Researcher: The target is a response regulatory domain-containing protein from Ponticaulis, possibly just one domain of it: MSHPVTATHAAQITQVLLVDDHPAFSRLVELFANKWGKGAYKVTAVASIEEAVIALTLNVFDAILLDGRLSDDRSPGENAEILAETYQGPIILFSGMSPLNFSTSPDYSRFVGSISKDDLPKDYFVDQIQSFISKHREMRSAEANK

The starting design is an 81-residue minibinder: RERAEDLFERFVDELDGADEDEQKQVARDYYADLKDYYANESHSSDDDHDDRRYFARMLRFVRQMLEEFDDDDFDDDRRRR

Predicted starting complex, target first:
């Protein structure tokens, strides 16, 4: 279906669910995503996996940014598995440190990629999110053809 | 500590309420407040050592933020070049 000329980007807002238990930092992420996305990106922040599961039942999200160090007893992989029970879109690790074993550890197998929190003040921050949305879409197309 | 968290929360509140022209000044004020807080928190303990690392990272983060606000202007100039 062809898109109207004005509807492709202006009417479609990319919805991102941020799971991070630092409320003030989460608001900063919301501000920068809006600033760098020029209004085309909206971040909804929740402070726990339990809240994230509820949010996923109420709304549709194009991507999840999952903090690697939530204040719970679960690893990032365990938290991603819980989200994946109800969410089929891309889950992106959002961390202050790039994990050395990201590509080899099964703990990161549910993540389409990772974004550094140090990139938040960079104007390409939302481009990284879009890149992982596109990567996930390609991966799902490849799986569907098998 | 909670005071560092309160300072950051106020920064975000002010930034959220500021228009684009005001956001630079809000960030500059926070940078100055962070430097003052960090100077007053200089105690020699293991917890203070981790706190010093945190504050140093936050100072770098806010400095990058301020540079990006100016780089927004530079990026516009670069596109015009």

How does it sit?

Modeller: Every structure and outcome here is computed, not measured. On the binder's first helix, F8, V12, L15 and D16 cover the target's H22, A24, F25, R27, L28 and L31, and D13 forms a salt bridge with R27. On its third helix, F61, M65 and F69 rest against the target's L28, F32, K35, L120 and P121. The binder's E68 lies on the target's K122, near the like-charged D123.

Researcher: Could R57Q with D72S cost the binder some of its grip?

Modeller: No, the predicted grip stays as before. In the third helix, arginine and glutamine at 57 both just graze the target's G96, and neither residue at 72 makes lasting contact. The starting design remains the incumbent.

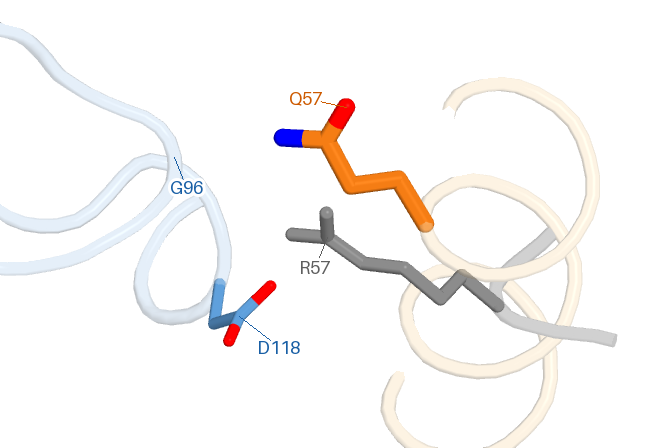
R57Q near the target's G96 and D118, with the old side chain gray, the new one orange and target residues blue. These views use one predicted model apiece and draw its polar contacts as dashes; the text counts only contacts that most of the models share.

Researcher: What's the effect of E9P with F61H on binding?

Modeller: Negative, by prediction. The binder's E9 only brushes the target's A24 and R27, while F61 sits on L28, L120 and P121. The variant cannot be placed reliably. Proline may disrupt the first helix, or histidine may be too polar for that hydrophobic patch.

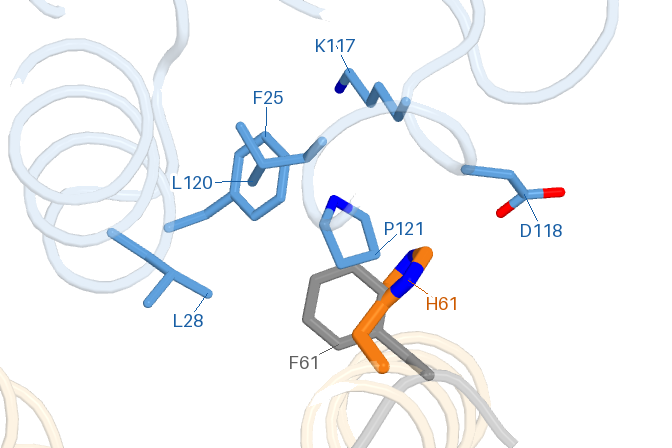
F61H beside the target's L28, L120 and P121.

Researcher: Does V12L make this a better binder?

Modeller: No, a worse one in the prediction. The binder's V12 nestles against the target's A24, R27 and L28, and with leucine no dependable pose emerges. Both are hydrophobic, so I infer that the longer side chain doesn't fit.

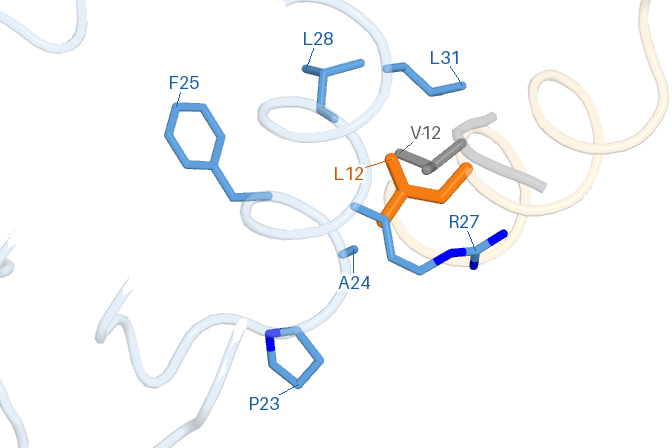
V12L laid onto the earlier design's pose, by the target's A24, R27 and L28.

Researcher: Were the binder to carry F8M and Q23F, how would it fare?

Modeller: Likely on par with the incumbent, which stays. Methionine keeps the target's A24 and L28 but gives up H22 and F25. In the second helix, F23 leans on the target's K35, which glutamine hardly reached. The binder's F61 also gains the target's F32, and its R53 nears the like-charged target R69. Gains and losses may cancel.

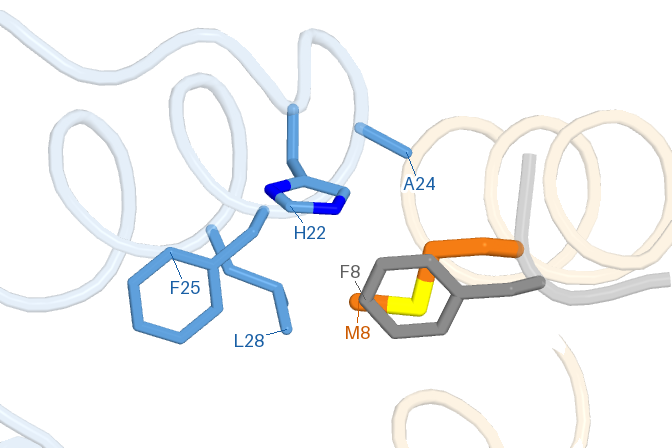
F8M with the target's H22, A24, F25 and L28.

Researcher: Could E9D with F61Y weaken the grip?

Modeller: Yes, the modelled grip loosens, and no trustworthy pose remains. Tyrosine would bring a hydroxyl to the target's hydrophobic L28, L120 and P121, while aspartate suits a helix less than glutamate does. Either could be responsible.

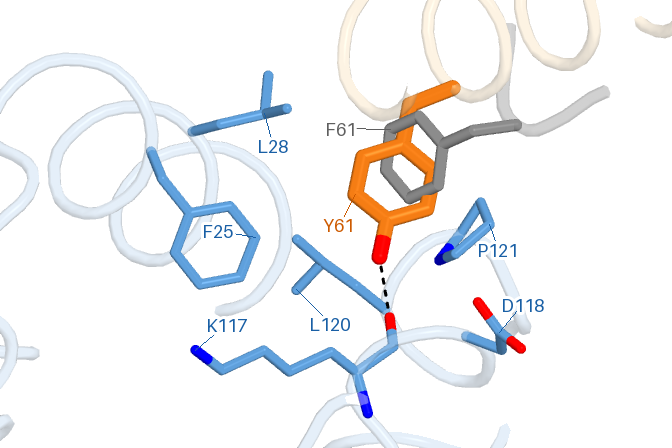
F61Y near the target's L28, L120 and P121.

Researcher: What does E68Q do for binding?

Modeller: Positive, as computed. Glutamate lies on the target's K122 but puts a negative charge beside D123. Glutamine keeps the shape without the charge and settles against W36, K122 and D123. Relief of repulsion is the likely reason, and this variant becomes the incumbent.

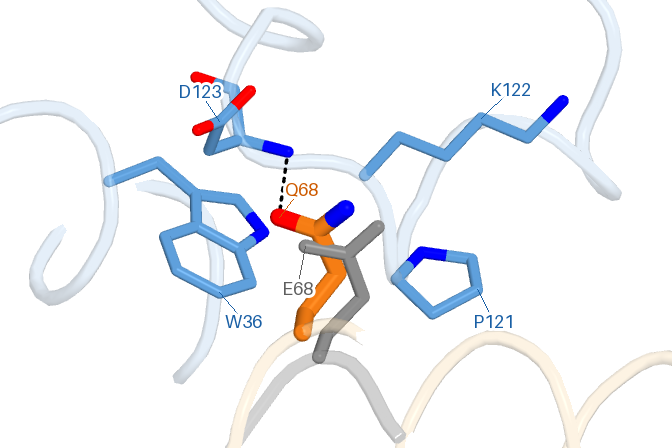
E68Q among the target's W36, K122 and D123.

Researcher: Do F8L and R57G make it a better binder?

Modeller: No, a worse one, the prediction says. Of the target residues under F8, leucine retains only A24, which the binder's V12 now loses. Glycine also removes a salt bridge that R57 makes with the target's D118 in this incumbent. Both losses could contribute.

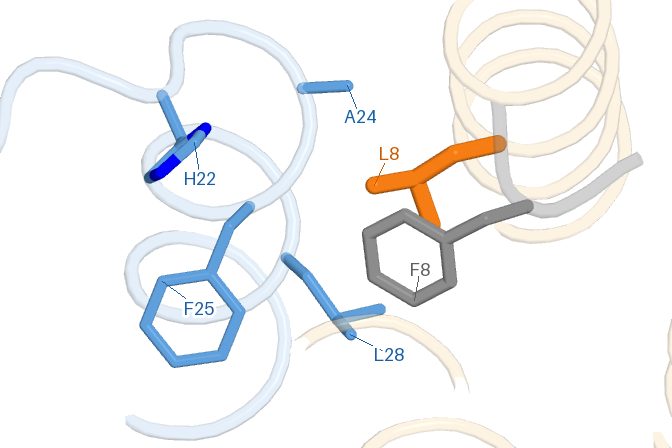
F8L facing the target's H22, A24, F25 and L28.

Researcher: How would a variant with E5N and V12Y fare?

Modeller: Likely far worse than the incumbent. The binder's E5 has no stable contact to lose, whereas V12 sits on the target's A24, R27 and L28. The variant has no convincing pose. Crowding at 12 would fit the leucine result, though E5N may contribute.

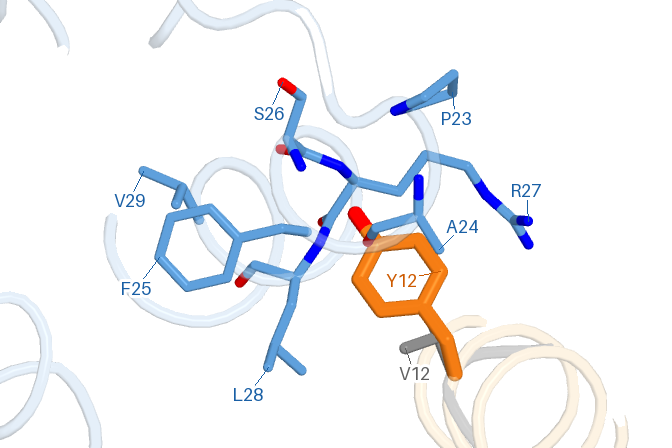
V12Y laid onto the earlier design's pose, near the target's A24, R27 and L28.

Researcher: Could E20Q with Q23S cost some grip?

Modeller: No, the grip is expected to stay as before. The binder's E20 skims the target's K35, and Q23 now hydrogen bonds to it. Both contacts disappear, so they seem to add little. The incumbent stays.

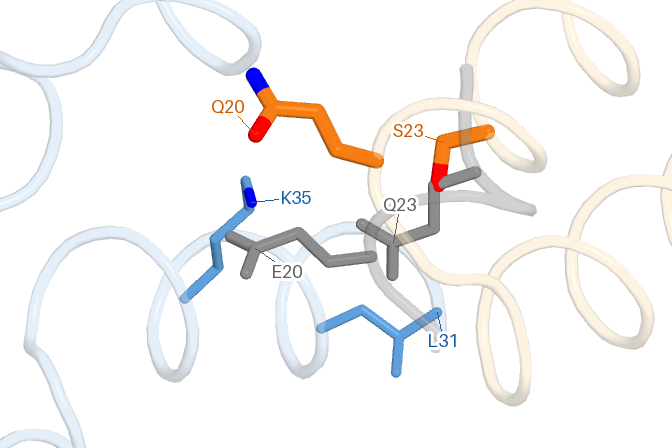
Q23S and E20Q by the target's L31 and K35.

Researcher: A verdict on the effect of Y54R with Q64T?

Modeller: Positive, in the model. Glutamine at 64 only grazes the target's D118, P121 and K122, while the compact threonine fits against P121 and K122. Neither residue at 54 holds a contact, but the binder's E5 now meets the target's H22. Closer packing may explain the gain, though neither substitution is isolated. Both enter the incumbent.

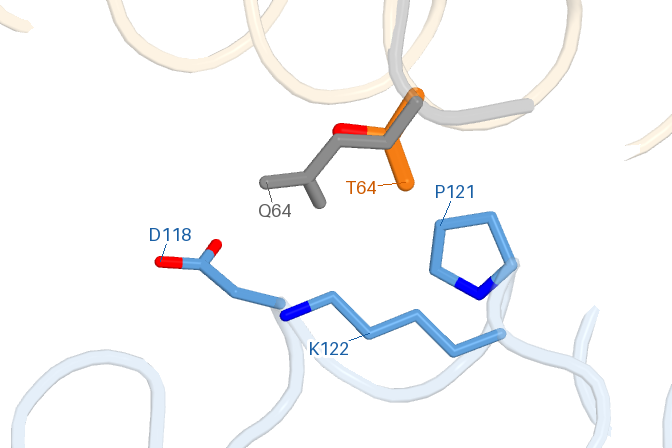
Q64T with the target's D118, P121 and K122.

Researcher: Does adding E20A and M65P make a better binder?

Modeller: No, a much worse one is predicted, with no reliable pose. The binder's E20 scarcely reaches the target's K35, but M65 lies on F32 and P121. I suspect the proline, which removes that side chain and breaks backbone hydrogen bonding in the third helix.

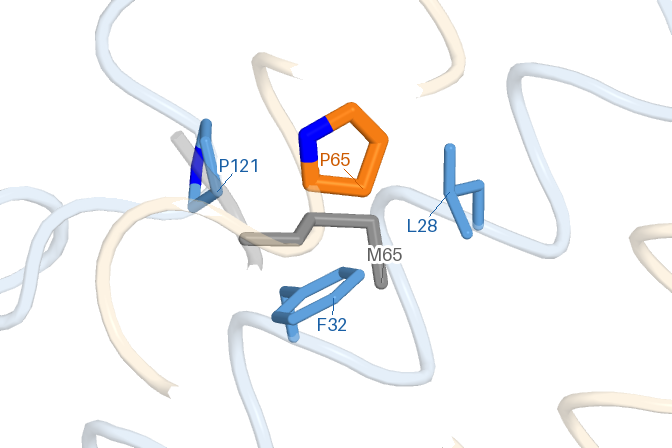
M65P beside the target's L28, F32 and P121.

Researcher: Were it to carry F61L and D71K, how would it compare?

Modeller: Likely better than the incumbent. Leucine remains hydrophobic, though here it keeps only P121 of the ring's target partners, L28, L120 and P121. Aspartate at 71 makes no lasting contact, whereas lysine forms a salt bridge with the target's D123. That pairing may outweigh the reduced packing, but the substitutions come together, and both are kept.

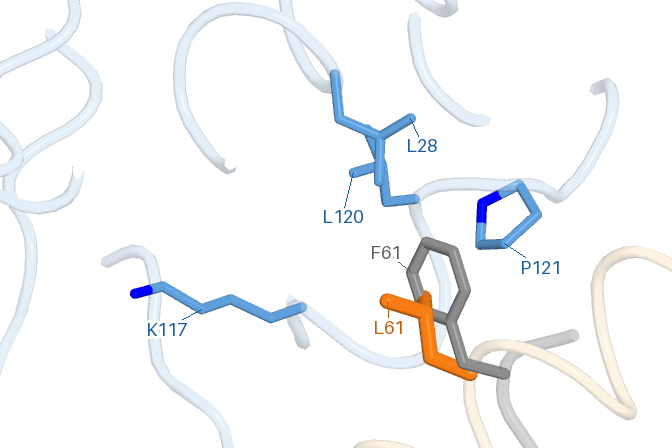
F61L near the target's L28, L120 and P121.

Researcher: Could Q23W with R57S loosen its hold?

Modeller: No, the predicted grip tightens. Glutamine offers a hydrogen bond to the target's K35, while tryptophan spreads across L31, F32 and K35, plausibly burying more hydrophobic surface. Serine gives up only a glancing contact with D118. The binder's E20 also settles on the target's K35, and R54 rests on and hydrogen bonds to H22. The pair carries forward.

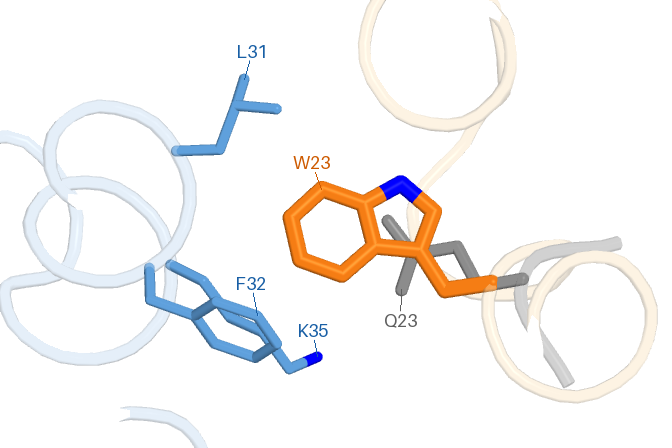
Q23W against the target's L31, F32 and K35.

Researcher: And the effect of Q68L?

Modeller: Negative, and strongly so in the prediction. Glutamine touches the target's W36, K122 and D123 and hydrogen bonds to the D123 backbone. Leucine cannot make that bond and keeps only K122. The binder's K71 loses its salt bridge, V12 loses the target's A24, and F69 loses F32. Removing charge is apparently not enough: the site seems to need a neutral polar group.

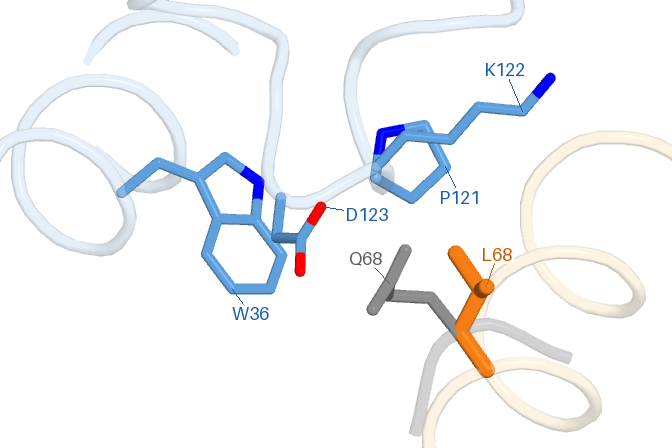
Q68L by the target's W36, K122 and D123.

Researcher: Do D13T and S57G make this a better binder?

Modeller: No, it's predicted to be no different. The binder's D13 no longer holds its early salt bridge, and neither position contacts the target steadily before or after. The incumbent stands.

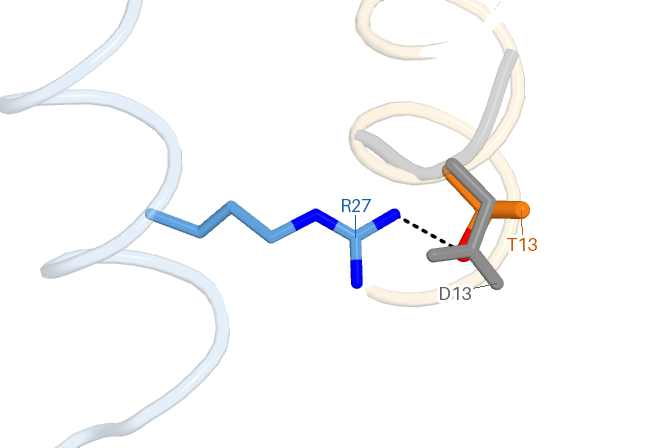
D13T near the target's R27.

Researcher: With W23Y and D72A, how would it fare?

Modeller: Likely far worse than the incumbent. Tyrosine keeps the target's K35 but loses L31 and F32. The binder's E20 also leaves K35, R54 loses its hydrogen bond to H22, and Q68 stops packing on D123. Alanine removes a negative charge near the target's D123, which ought to help, so I suspect the smaller ring, without being able to separate the two.

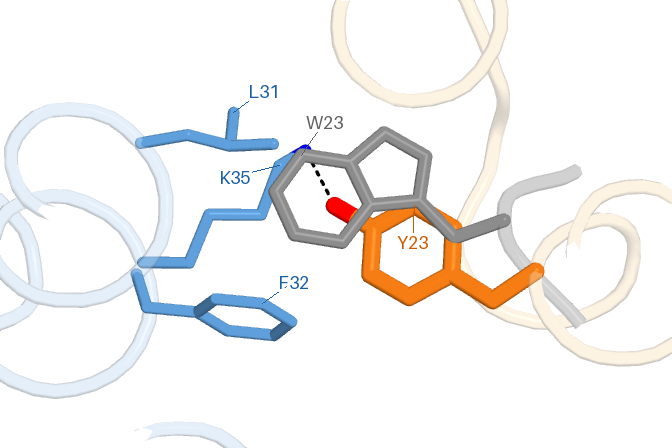
W23Y with the target's L31, F32 and K35.

Researcher: Could R53Y with M58N cost it any grip?

Modeller: No, the computed grip is about unchanged. The binder's R53 sits near the target's like-charged R69, and tyrosine hydrogen bonds to it instead. Position 58 stays out of contact. The contacts don't explain the lack of gain, and neither substitution is kept.

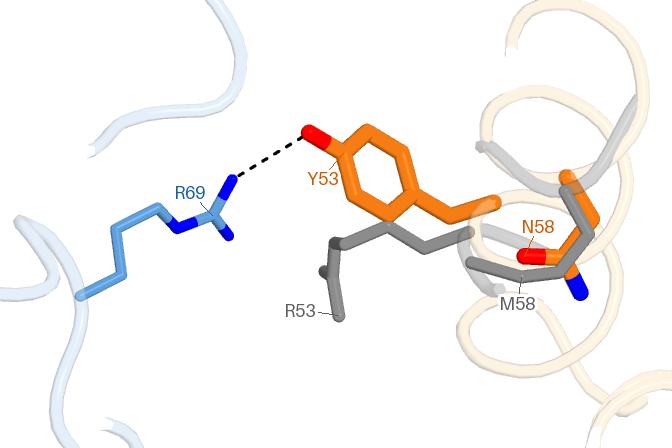
R53Y and M58N, with the target's R69.

Researcher: What's the effect of D16E with R53Y?

Modeller: Neutral, as modelled. Glutamate preserves aspartate's salt bridge with the target's R27 and its contact with L31, which the binder's L15 now also touches. Tyrosine again trades repulsion for a hydrogen bond with the target's R69, and rests against it too, without evident benefit. The incumbent stays.

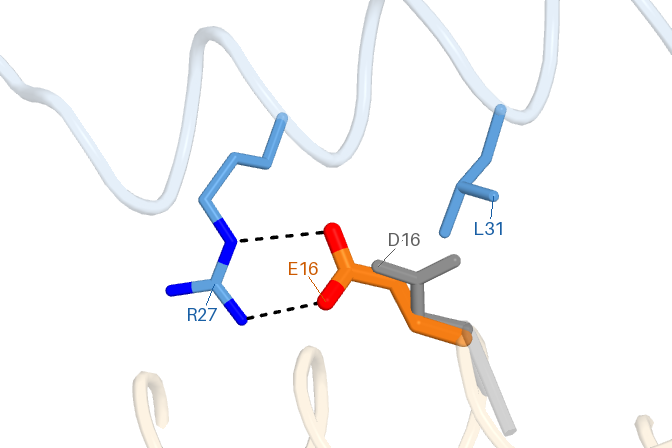
D16E beside the target's R27 and L31.

Researcher: Which design comes out best?

Modeller: The one carrying Q23W, Y54R, R57S, F61L, Q64T, E68Q and D71K. It is predicted to bind far better than the start, with a confidently modelled interface: RERAEDLFERFVDELDGADEDEWKQVARDYYADLKDYYANESHSSDDDHDDRRRFASMLRLVRTMLEQFDKDDFDDDRRRR

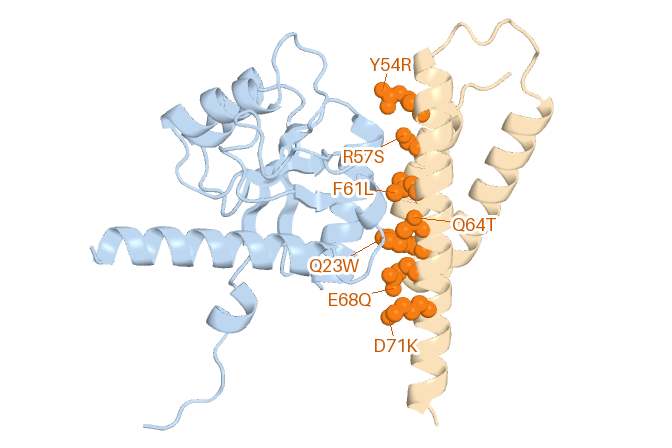
The whole final complex, with the target pale blue, the binder pale orange and side chains that differ from the start as orange spheres.

Researcher: So what does this target want from a binder?

Modeller: The predictions favor hydrophobic cover for the target's helical face from A24 to F32 and for P121. On the binder, that means a broad ring at 8, a compact valine at 12, tryptophan at 23, leucine or phenylalanine at 61, and methionine at 65.

Along the target's loop from P121 to D123, they favor threonine at the binder's 64, lysine at 71 and, most clearly, a neutral amide at 68 that can bond to the backbone. At the edges, an acid at 16 pairs with the target's R27, E20 with K35 and R60 with D118, while E5 and R54 hydrogen bond to H22. The binder's 13, 53, 57 and 58 look tolerant.

They disfavor extra bulk at 12 and either an acid or leucine at 68. Less certainly, since these come in paired substitutions, they disfavor leucine at 8, polar rings at 61, shrinking the tryptophan at 23, and proline within the contacting helices.